Student: The target is bacterial SsrA-binding protein: MEIVATNRKAKKNYEILDTYEAGIELKGSEIKSIRDHRVNIDDAFCLVENGEIFINNMHISPYFASSIFRPDPDRKRKLLLNRKEIDRIYGQITRKGYTLIPTKVYIKNGKWAKVEIAIAKGKKLYDKREDMKKKEIELEMRRVSKDRSFYSKQI

The starting minibinder is: MREVIAEIFRKMSPAERQQFLEKVQRQMRRLRHSGISGEAYDDRMYRLMMLYQAHHVVVAQLEAEEQ

This is the structural model for those sequences.
């Protein structure tokens, strides 16, 4: 097993409760970028959509030798797990309010890109208190709704 | 937490909920390319991720109830 990338923020932000090995559906030369360790998952997270699991904010750098088609480096990617695993994960996320995050990317048997994903819960103070979490969410919703250029003007 | 967020999103149409999610995604991309780093970056990105995840769970629940 060759480790390609680790989520360096996972232990800071989350308590890891359970882990699963997932395949990942790739396009074109993305596998070559992964083999070159040109992957970042520090800001990545997973969601269940229509009975499937997708990883968001997984950055795979473009492979420049490919001149015809270069997928979006930050595109959403489908993770490959069996149905029983998906159903169990979905139950834990929806019932317990847990989150699903990637912890590492690795090459298995020299051939297969795999992602370890984890059921986790947030460690931040406002994750533990509903009133504080509510306030943080409301503030973030206001920022998102009001002004995308707000960051540019304030920098 | 879910109840408050659900009330806000319940007042939105499905199209408005999707537009909001796209705004969150756009803010994440802009932050990633902004040159901001360190604690300011980490705190902002974590809150955006929290909002994205909360939106996703709440919208999925609302859509299930509407069917």
């Amino acid at each position: 097993m060759e480790i390609v990338a680790t989520n360096r923020k996972a232990k800071k932000n989350y308590e890891i409760l359970d882990t699963y090995e997932a395949g990942i559906e790739l396009k074109g030369s993305e596998i070559k970028s992964i083999r070159d360790h040109r992957v970042n998952i520090d800001d990545a997270f997973c969601l269940v959509e229509n009975g499937e699991i997708f990883i968001n904010n997984m950055h795979i750098s473009p492979y420049f030798a490919s001149s015809i088609f270069r997928p979006d480096p930050d595109r959403k990617r489908k993770l490959l797990l069996n149905r029983k695993e998906i159903d169990r994960i979905y139950g834990q996320i929806t019932r317990k309010g847990y989150t699903l995050i990637p912890t590492k990317v690795y090459i298995k048997n020299g051939k297969w890109a795999k992602v370890e994903i984890a059921i986790a819960k947030g460690k931040k103070l406002y994750d533990k208190r509903e009133d504080m979490k509510k306030k943080e969410i409301e503030l973030e919703m206001r920022r998102v709704s009001k002004d995308r250029s707000f960051y540019s003007k304030q920098i | 937490m879910r109840e408050v967020i659900a009330e806000i999103f319940r007042k939105m149409s499905p199209a408005e909920r999707q537009q909001f999610l796209e705004k969150v995604q756009r803010q994440m991309r802009r932050l990633r390319h902004s040159g901001i780093s360190g604690e300011a970056y980490d705190d902002r990105m974590y809150r955006l991720m929290m909002l994205y995840q909360a939106h996703h769970v709440v919208v999925a629940q609302l859509e299930a109830e509407e069917q």

Tutor: All structures and binding outcomes here are computed predictions, not measurements.

Student: In the first round, is replacing the binder's Met28 with Gln and Val57 with Leu expected to keep, gain or lose binding?

Tutor: It is likely to lose binding, so the starting design remains the baseline, our best so far. Met28 rests against target Phe45, while Gln only grazes that ring and target Asn57, perhaps because it is too polar. Leu57 makes no lasting contact.

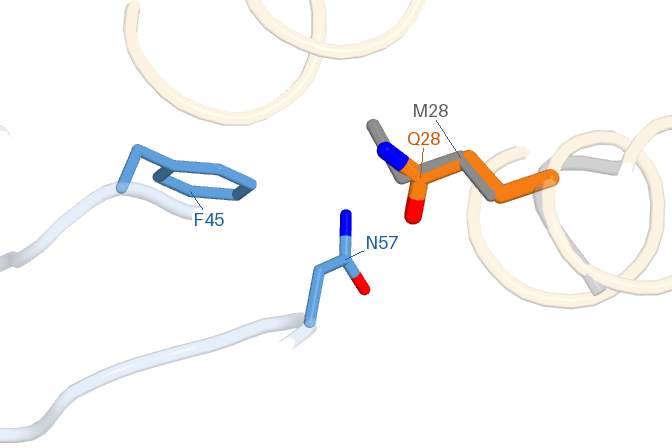
Met28 to Gln by target Phe45 and Asn57, with the old side chain gray, the new orange and target residues blue. In every panel, a dashed line is a polar contact in that particular model; the text counts only contacts that most of the models share.

Student: Where does Met1 to Leu with Ile8 to Arg stand against the baseline?

Tutor: Far behind, by prediction. Leu1 loses a backbone hydrogen bond to target Glu130. Arg8 still meets target Met141 but brings positive charge near target Arg142, which may repel it.

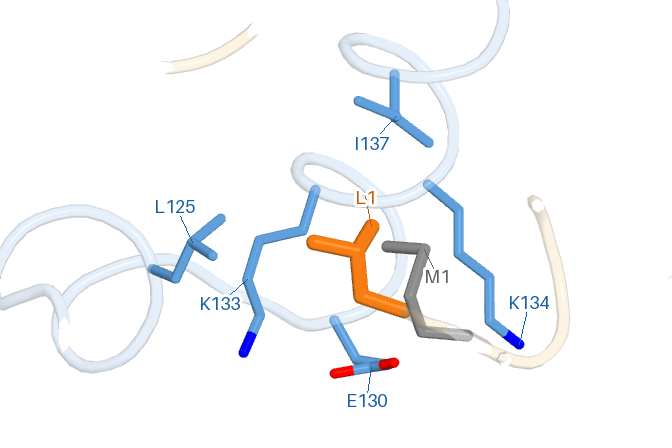
Met1 to Leu among target Leu125, Glu130, Lys133 and Ile137.

Student: What happens with Arg44 to Leu and Gln53 to Met?

Tutor: Predicted binding stays about the same, and neither is kept. Position 44 trades a salt bridge with target Glu140 for packing against target Phe150 and Tyr151. Met53 cannot keep the hydrogen bond to target Thr99 but lies against that residue instead.

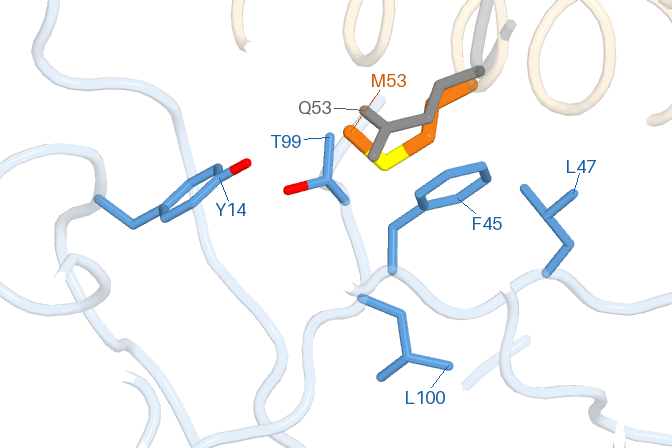
Gln53 to Met by target Phe45, Leu47 and Thr99.

Student: Do Met49 to Ser and His56 to Arg keep, gain or lose binding?

Tutor: They likely lose a great deal. In the baseline, Met49 covers target Asp43 and Phe45, while His56 meets target Leu47 and Glu49 and hydrogen bonds to the target's Val48 backbone. The variant cannot be placed reliably, so its contacts are unknown.

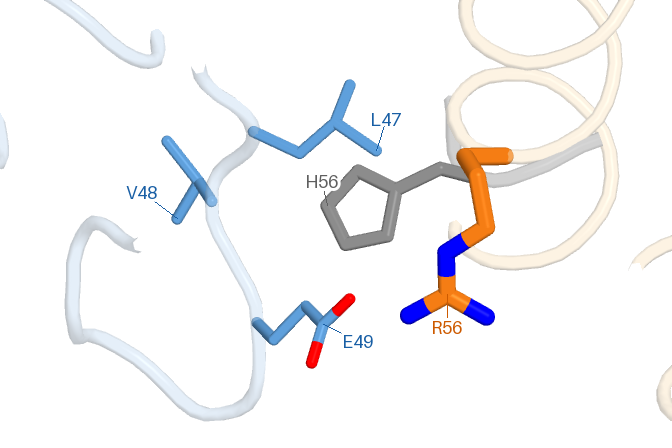
His56 to Arg by target Leu47, Val48 and Glu49.

Student: How does Arg44 to Lys with Arg47 to Tyr compare?

Tutor: It is predicted far ahead and becomes the baseline. Both arginines pair with target Glu140 but sit near the target's positive Arg143. In a shifted pose, Lys44 meets target Phe150, and Tyr47 lies against target Glu140, Val144 and Phe150. Less repulsion and new packing may help, though neither replacement can be credited alone.

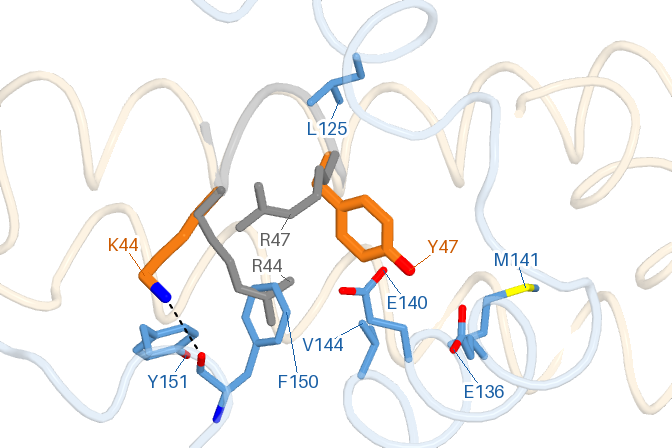
Arg47 to Tyr and Arg44 to Lys by target Glu140, Val144 and Phe150.

Student: What follows from Ser37 to Glu and Tyr47 to Arg?

Tutor: Predicted binding falls sharply. The pose moves, and Arg47 only brushes target Tyr126, Glu136 and Glu140, giving up the ring's packing. Loop position 37 has no stable contact either way, but its new charge could still matter.

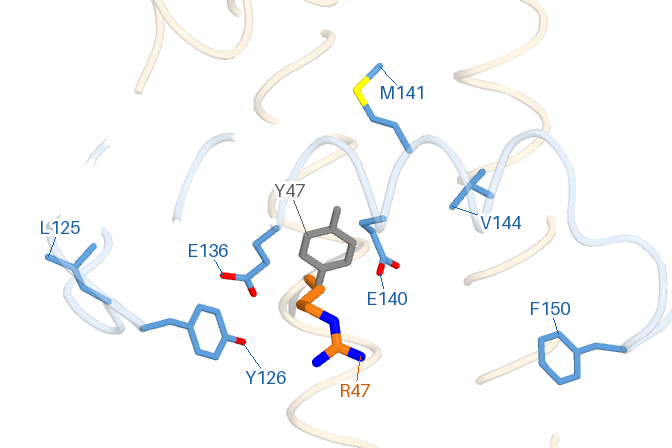
Tyr47 to Arg among target Tyr126, Glu140, Val144 and Phe150.

Student: Is binding kept, gained or lost with Phe9 to Leu, Met28 to Gln and Gln53 to Met?

Tutor: A large loss is expected. Leu9 still touches target Met141, and Met53 exchanges hydrogen bonds to target Tyr14 and Thr99 for broader packing. Gln28 again loosens the contact with target Phe45, one possible cause.

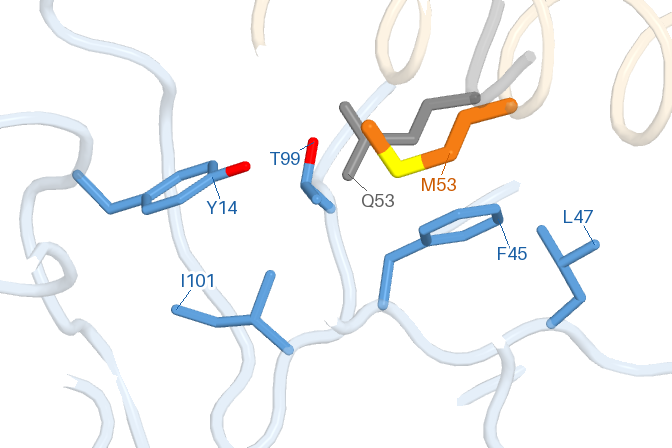
Gln53 to Met by target Tyr14, Phe45, Leu47 and Thr99.

Student: Where do Phe20 to Val and Val57 to Ala leave the design?

Tutor: Far behind the baseline in predicted binding. Phe20 sits against target Met141 and Ser145, whereas Val hardly reaches that helix. Ala57 loses the contact with target Gly97, and the pose shifts. Both side chains may be too small.

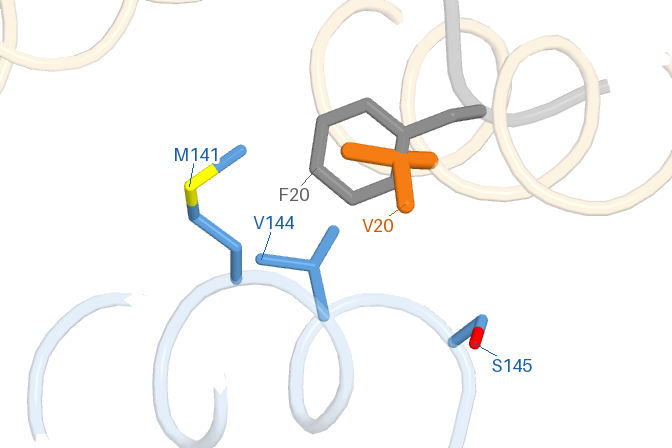
Phe20 to Val by target Met141, Val144 and Ser145.

Student: What do Met1 to Tyr and Arg30 to Glu do?

Tutor: Modelled binding decreases greatly. Tyr1 adds a hydrogen bond to target Glu140, but Glu30 loses arginine's hydrogen bond and packing with target Tyr151. The binder's Lys44 and Leu48 also leave target Phe150, suggesting that this whole patch loosens.

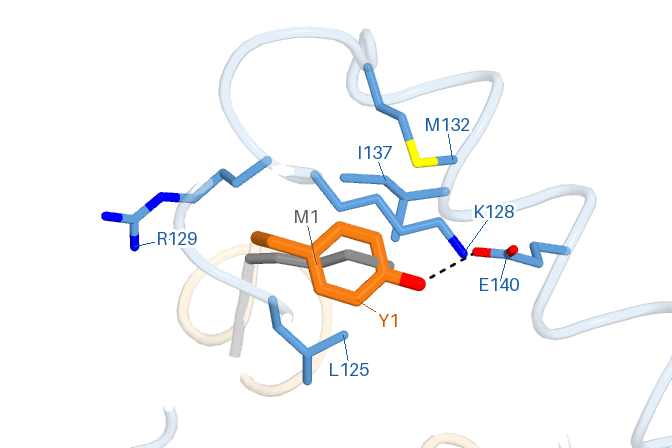
Met1 to Tyr among target Arg129, Met132, Ile137 and Glu140.

Student: Would Ile8 to Tyr, Tyr41 to His and Tyr46 to Asn keep, gain or lose binding?

Tutor: They likely lose heavily. Tyr8 keeps its partners and adds target Arg142. However, His41 lacks tyrosine's hydrogen bond to target Asp43, and Asn46 gives up packing against target Asn13 and Tyr14. The shorter residues may not span those gaps.

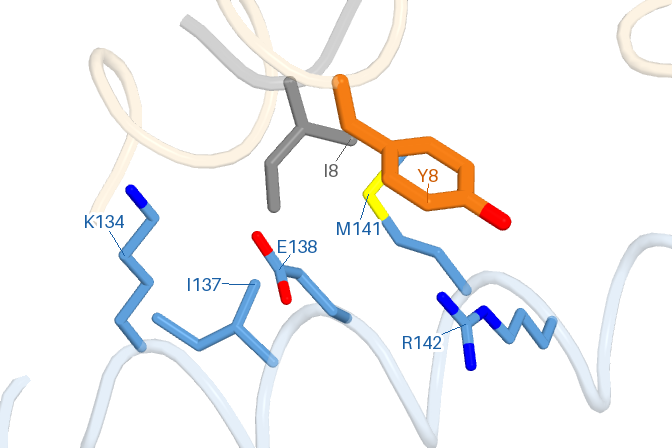
Ile8 to Tyr by target Glu138, Met141 and Arg142.

Student: How does the variant with Arg2 to Gln, Ile8 to Thr and Ile36 to Val stand?

Tutor: It is predicted to trail the baseline. Thr8 retains target Met141 but loses target Glu138, while positions 2 and 36 shed only faint contacts. Reduced packing at position 8 may contribute.

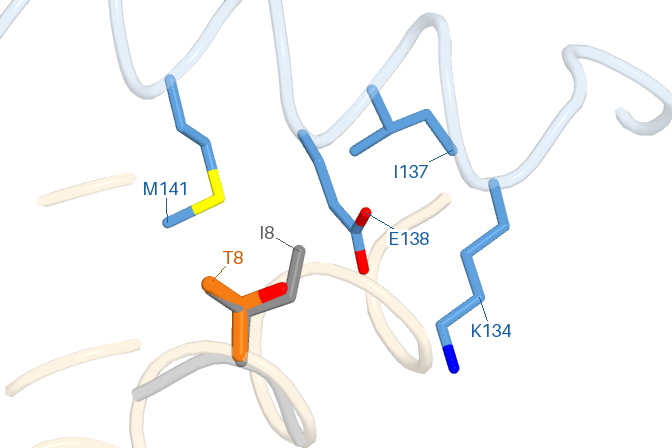
Ile8 to Thr by target Glu138 and Met141.

Student: What happens with Met28 to Arg, Tyr41 to His and Asp42 to Tyr?

Tutor: Computed binding drops steeply. The original residues provide packing against target Phe45, a hydrogen bond to target Asp43 and a salt bridge to target Lys9, respectively. No trustworthy pose emerges to show what the new ones do.

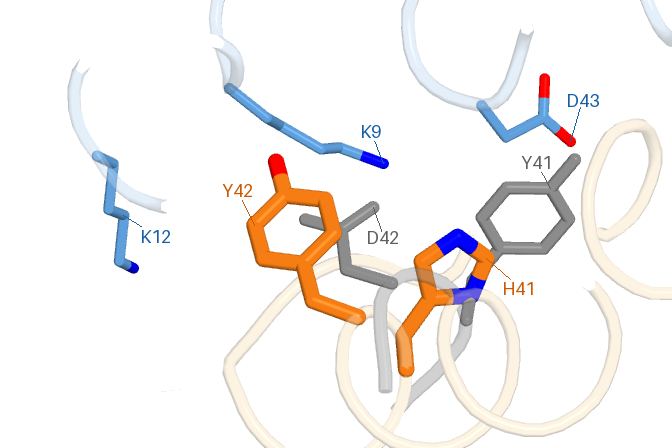
Asp42 to Tyr and Tyr41 to His by target Lys9, Lys12 and Asp43.

Student: Do Met1 to Tyr, Phe20 to Gln and Arg30 to Tyr preserve, strengthen or weaken binding?

Tutor: They are expected to weaken it greatly. Tyr1 keeps target Ile137 but loses target Arg129, and Tyr30 lets go of target Tyr151. Gln20 hydrogen bonds to the backbone of target Met141, which may be a poor substitute for an aromatic ring.

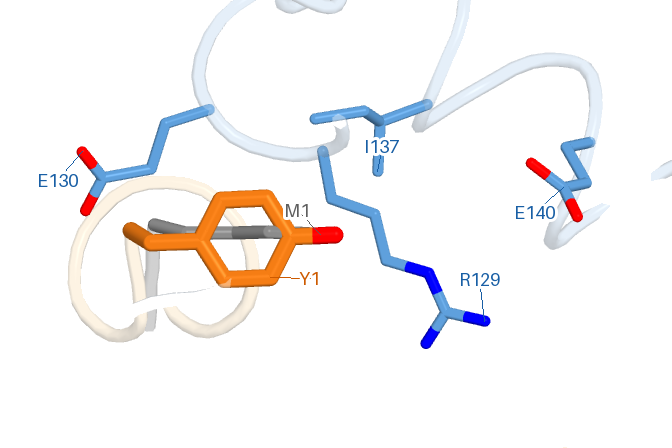
Met1 to Tyr by target Arg129, Glu130 and Ile137.

Student: Where do Tyr46 to Trp, Val57 to Leu and Gln61 to Leu place the design?

Tutor: Far behind, the prediction says. Trp46 keeps target Asn13 and Tyr14 and adds target Leu125. Leu57 reaches target Thr94, but Leu61 loses glutamine's packing and hydrogen bond there. These mixed changes identify no single cause.

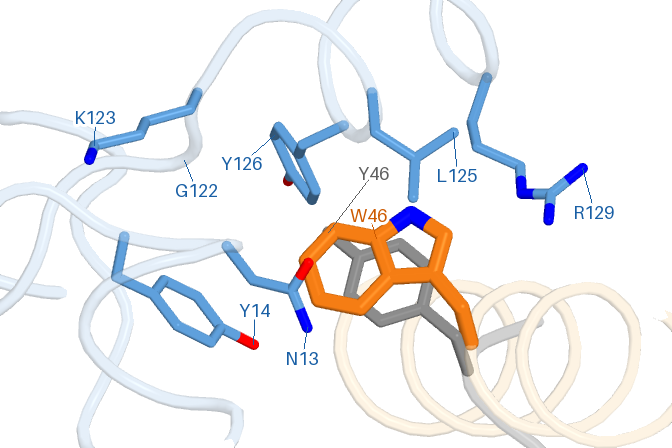
Tyr46 to Trp by target Asn13, Tyr14 and Leu125.

Student: What is the effect of Ser37 to Ala and Met45 to Phe?

Tutor: Predicted binding decreases. Position 37 still has no regular partner. The new ring at binder position 45 keeps target Asp43 and adds the target's Phe45, but binder Tyr46 and Met49 lose some contacts and gain others, so its bulk may disturb them.

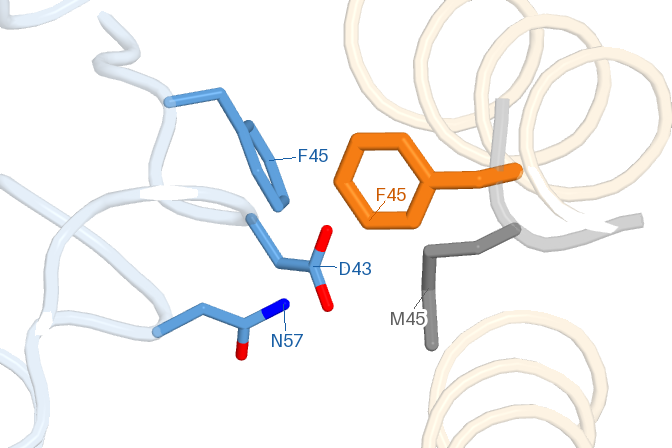
Binder Met45 to Phe by target Asp43, Phe45 and Asn57.

Student: Should Tyr47 to Arg, Gln53 to Met and Val57 to Leu keep, gain or lose binding?

Tutor: They likely gain binding, and all three enter the baseline. As the pose shifts, Arg47 settles against target Tyr126, away from tyrosine's partners. Met53 gives up hydrogen bonds and covers target Phe45, Leu47 and Thr99, while position 57 moves from target Gly97 to target Ile93 and Thr94. This nonpolar packing may explain the gain, but each replacement also appears in a losing variant, so context seems to matter.

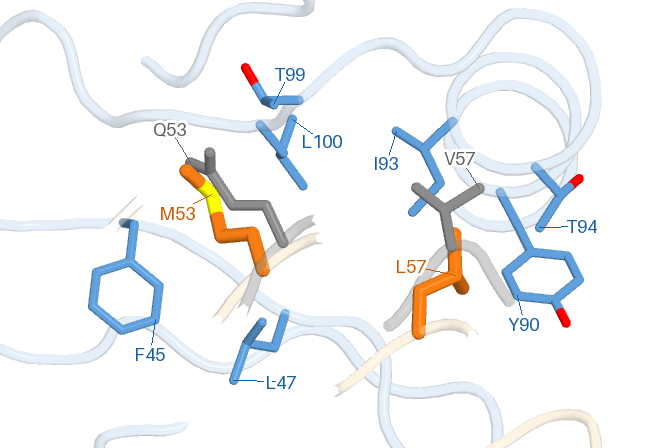
Gln53 to Met and Val57 to Leu by target Phe45, Leu47, Ile93, Thr94 and Thr99.

Student: Which design is best overall?

Tutor: That one, predicted far ahead of the start, with a confidently modelled interface. It carries Arg44 to Lys, Gln53 to Met and Val57 to Leu, with position 47 back to Arg.

Its sequence is: MREVIAEIFRKMSPAERQQFLEKVQRQMRRLRHSGISGEAYDDKMYRLMMLYMAHHLVVAQLEAEEQ

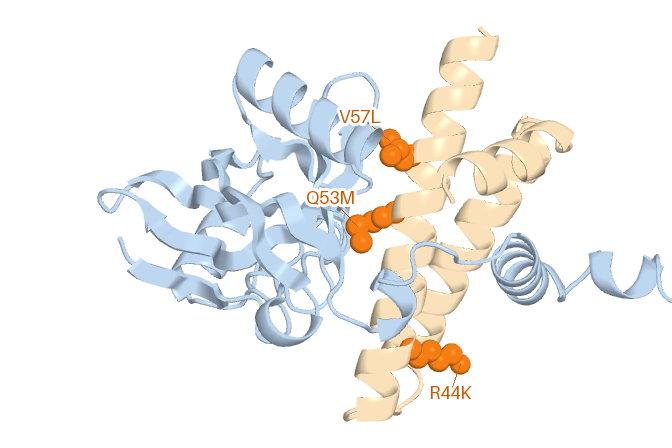
The final complex, with the target pale blue, the binder pale orange and side chains that differ from the start as orange spheres.

Student: What does this target want from a binder?

Tutor: The predictions favor substantial nonpolar side chains on two surfaces. Binder Met28, Met49, Tyr52 and Met53 cover the target strand bearing Phe45 and Leu47, with binder Leu57 nearby on target Ile93 and Thr94. Binder Ile8, Phe9 and Phe20 gather around target Met141.

They also favor matched polar partners: binder Tyr41 with target Asp43, binder Asp42 with target Lys9, binder Arg32 with target Asp74, binder Tyr46 with target Asp127, and binder His56 with target Glu49. With Lys44, position 47 can be Tyr or Arg, depending on the accompanying replacements.

They disfavor polar residues at binder position 28, smaller ones at 20, 41, 46 and 49, replacing Arg30, and positive charge near target Arg142. Because replacements come in groups, each of these preferences is an inference.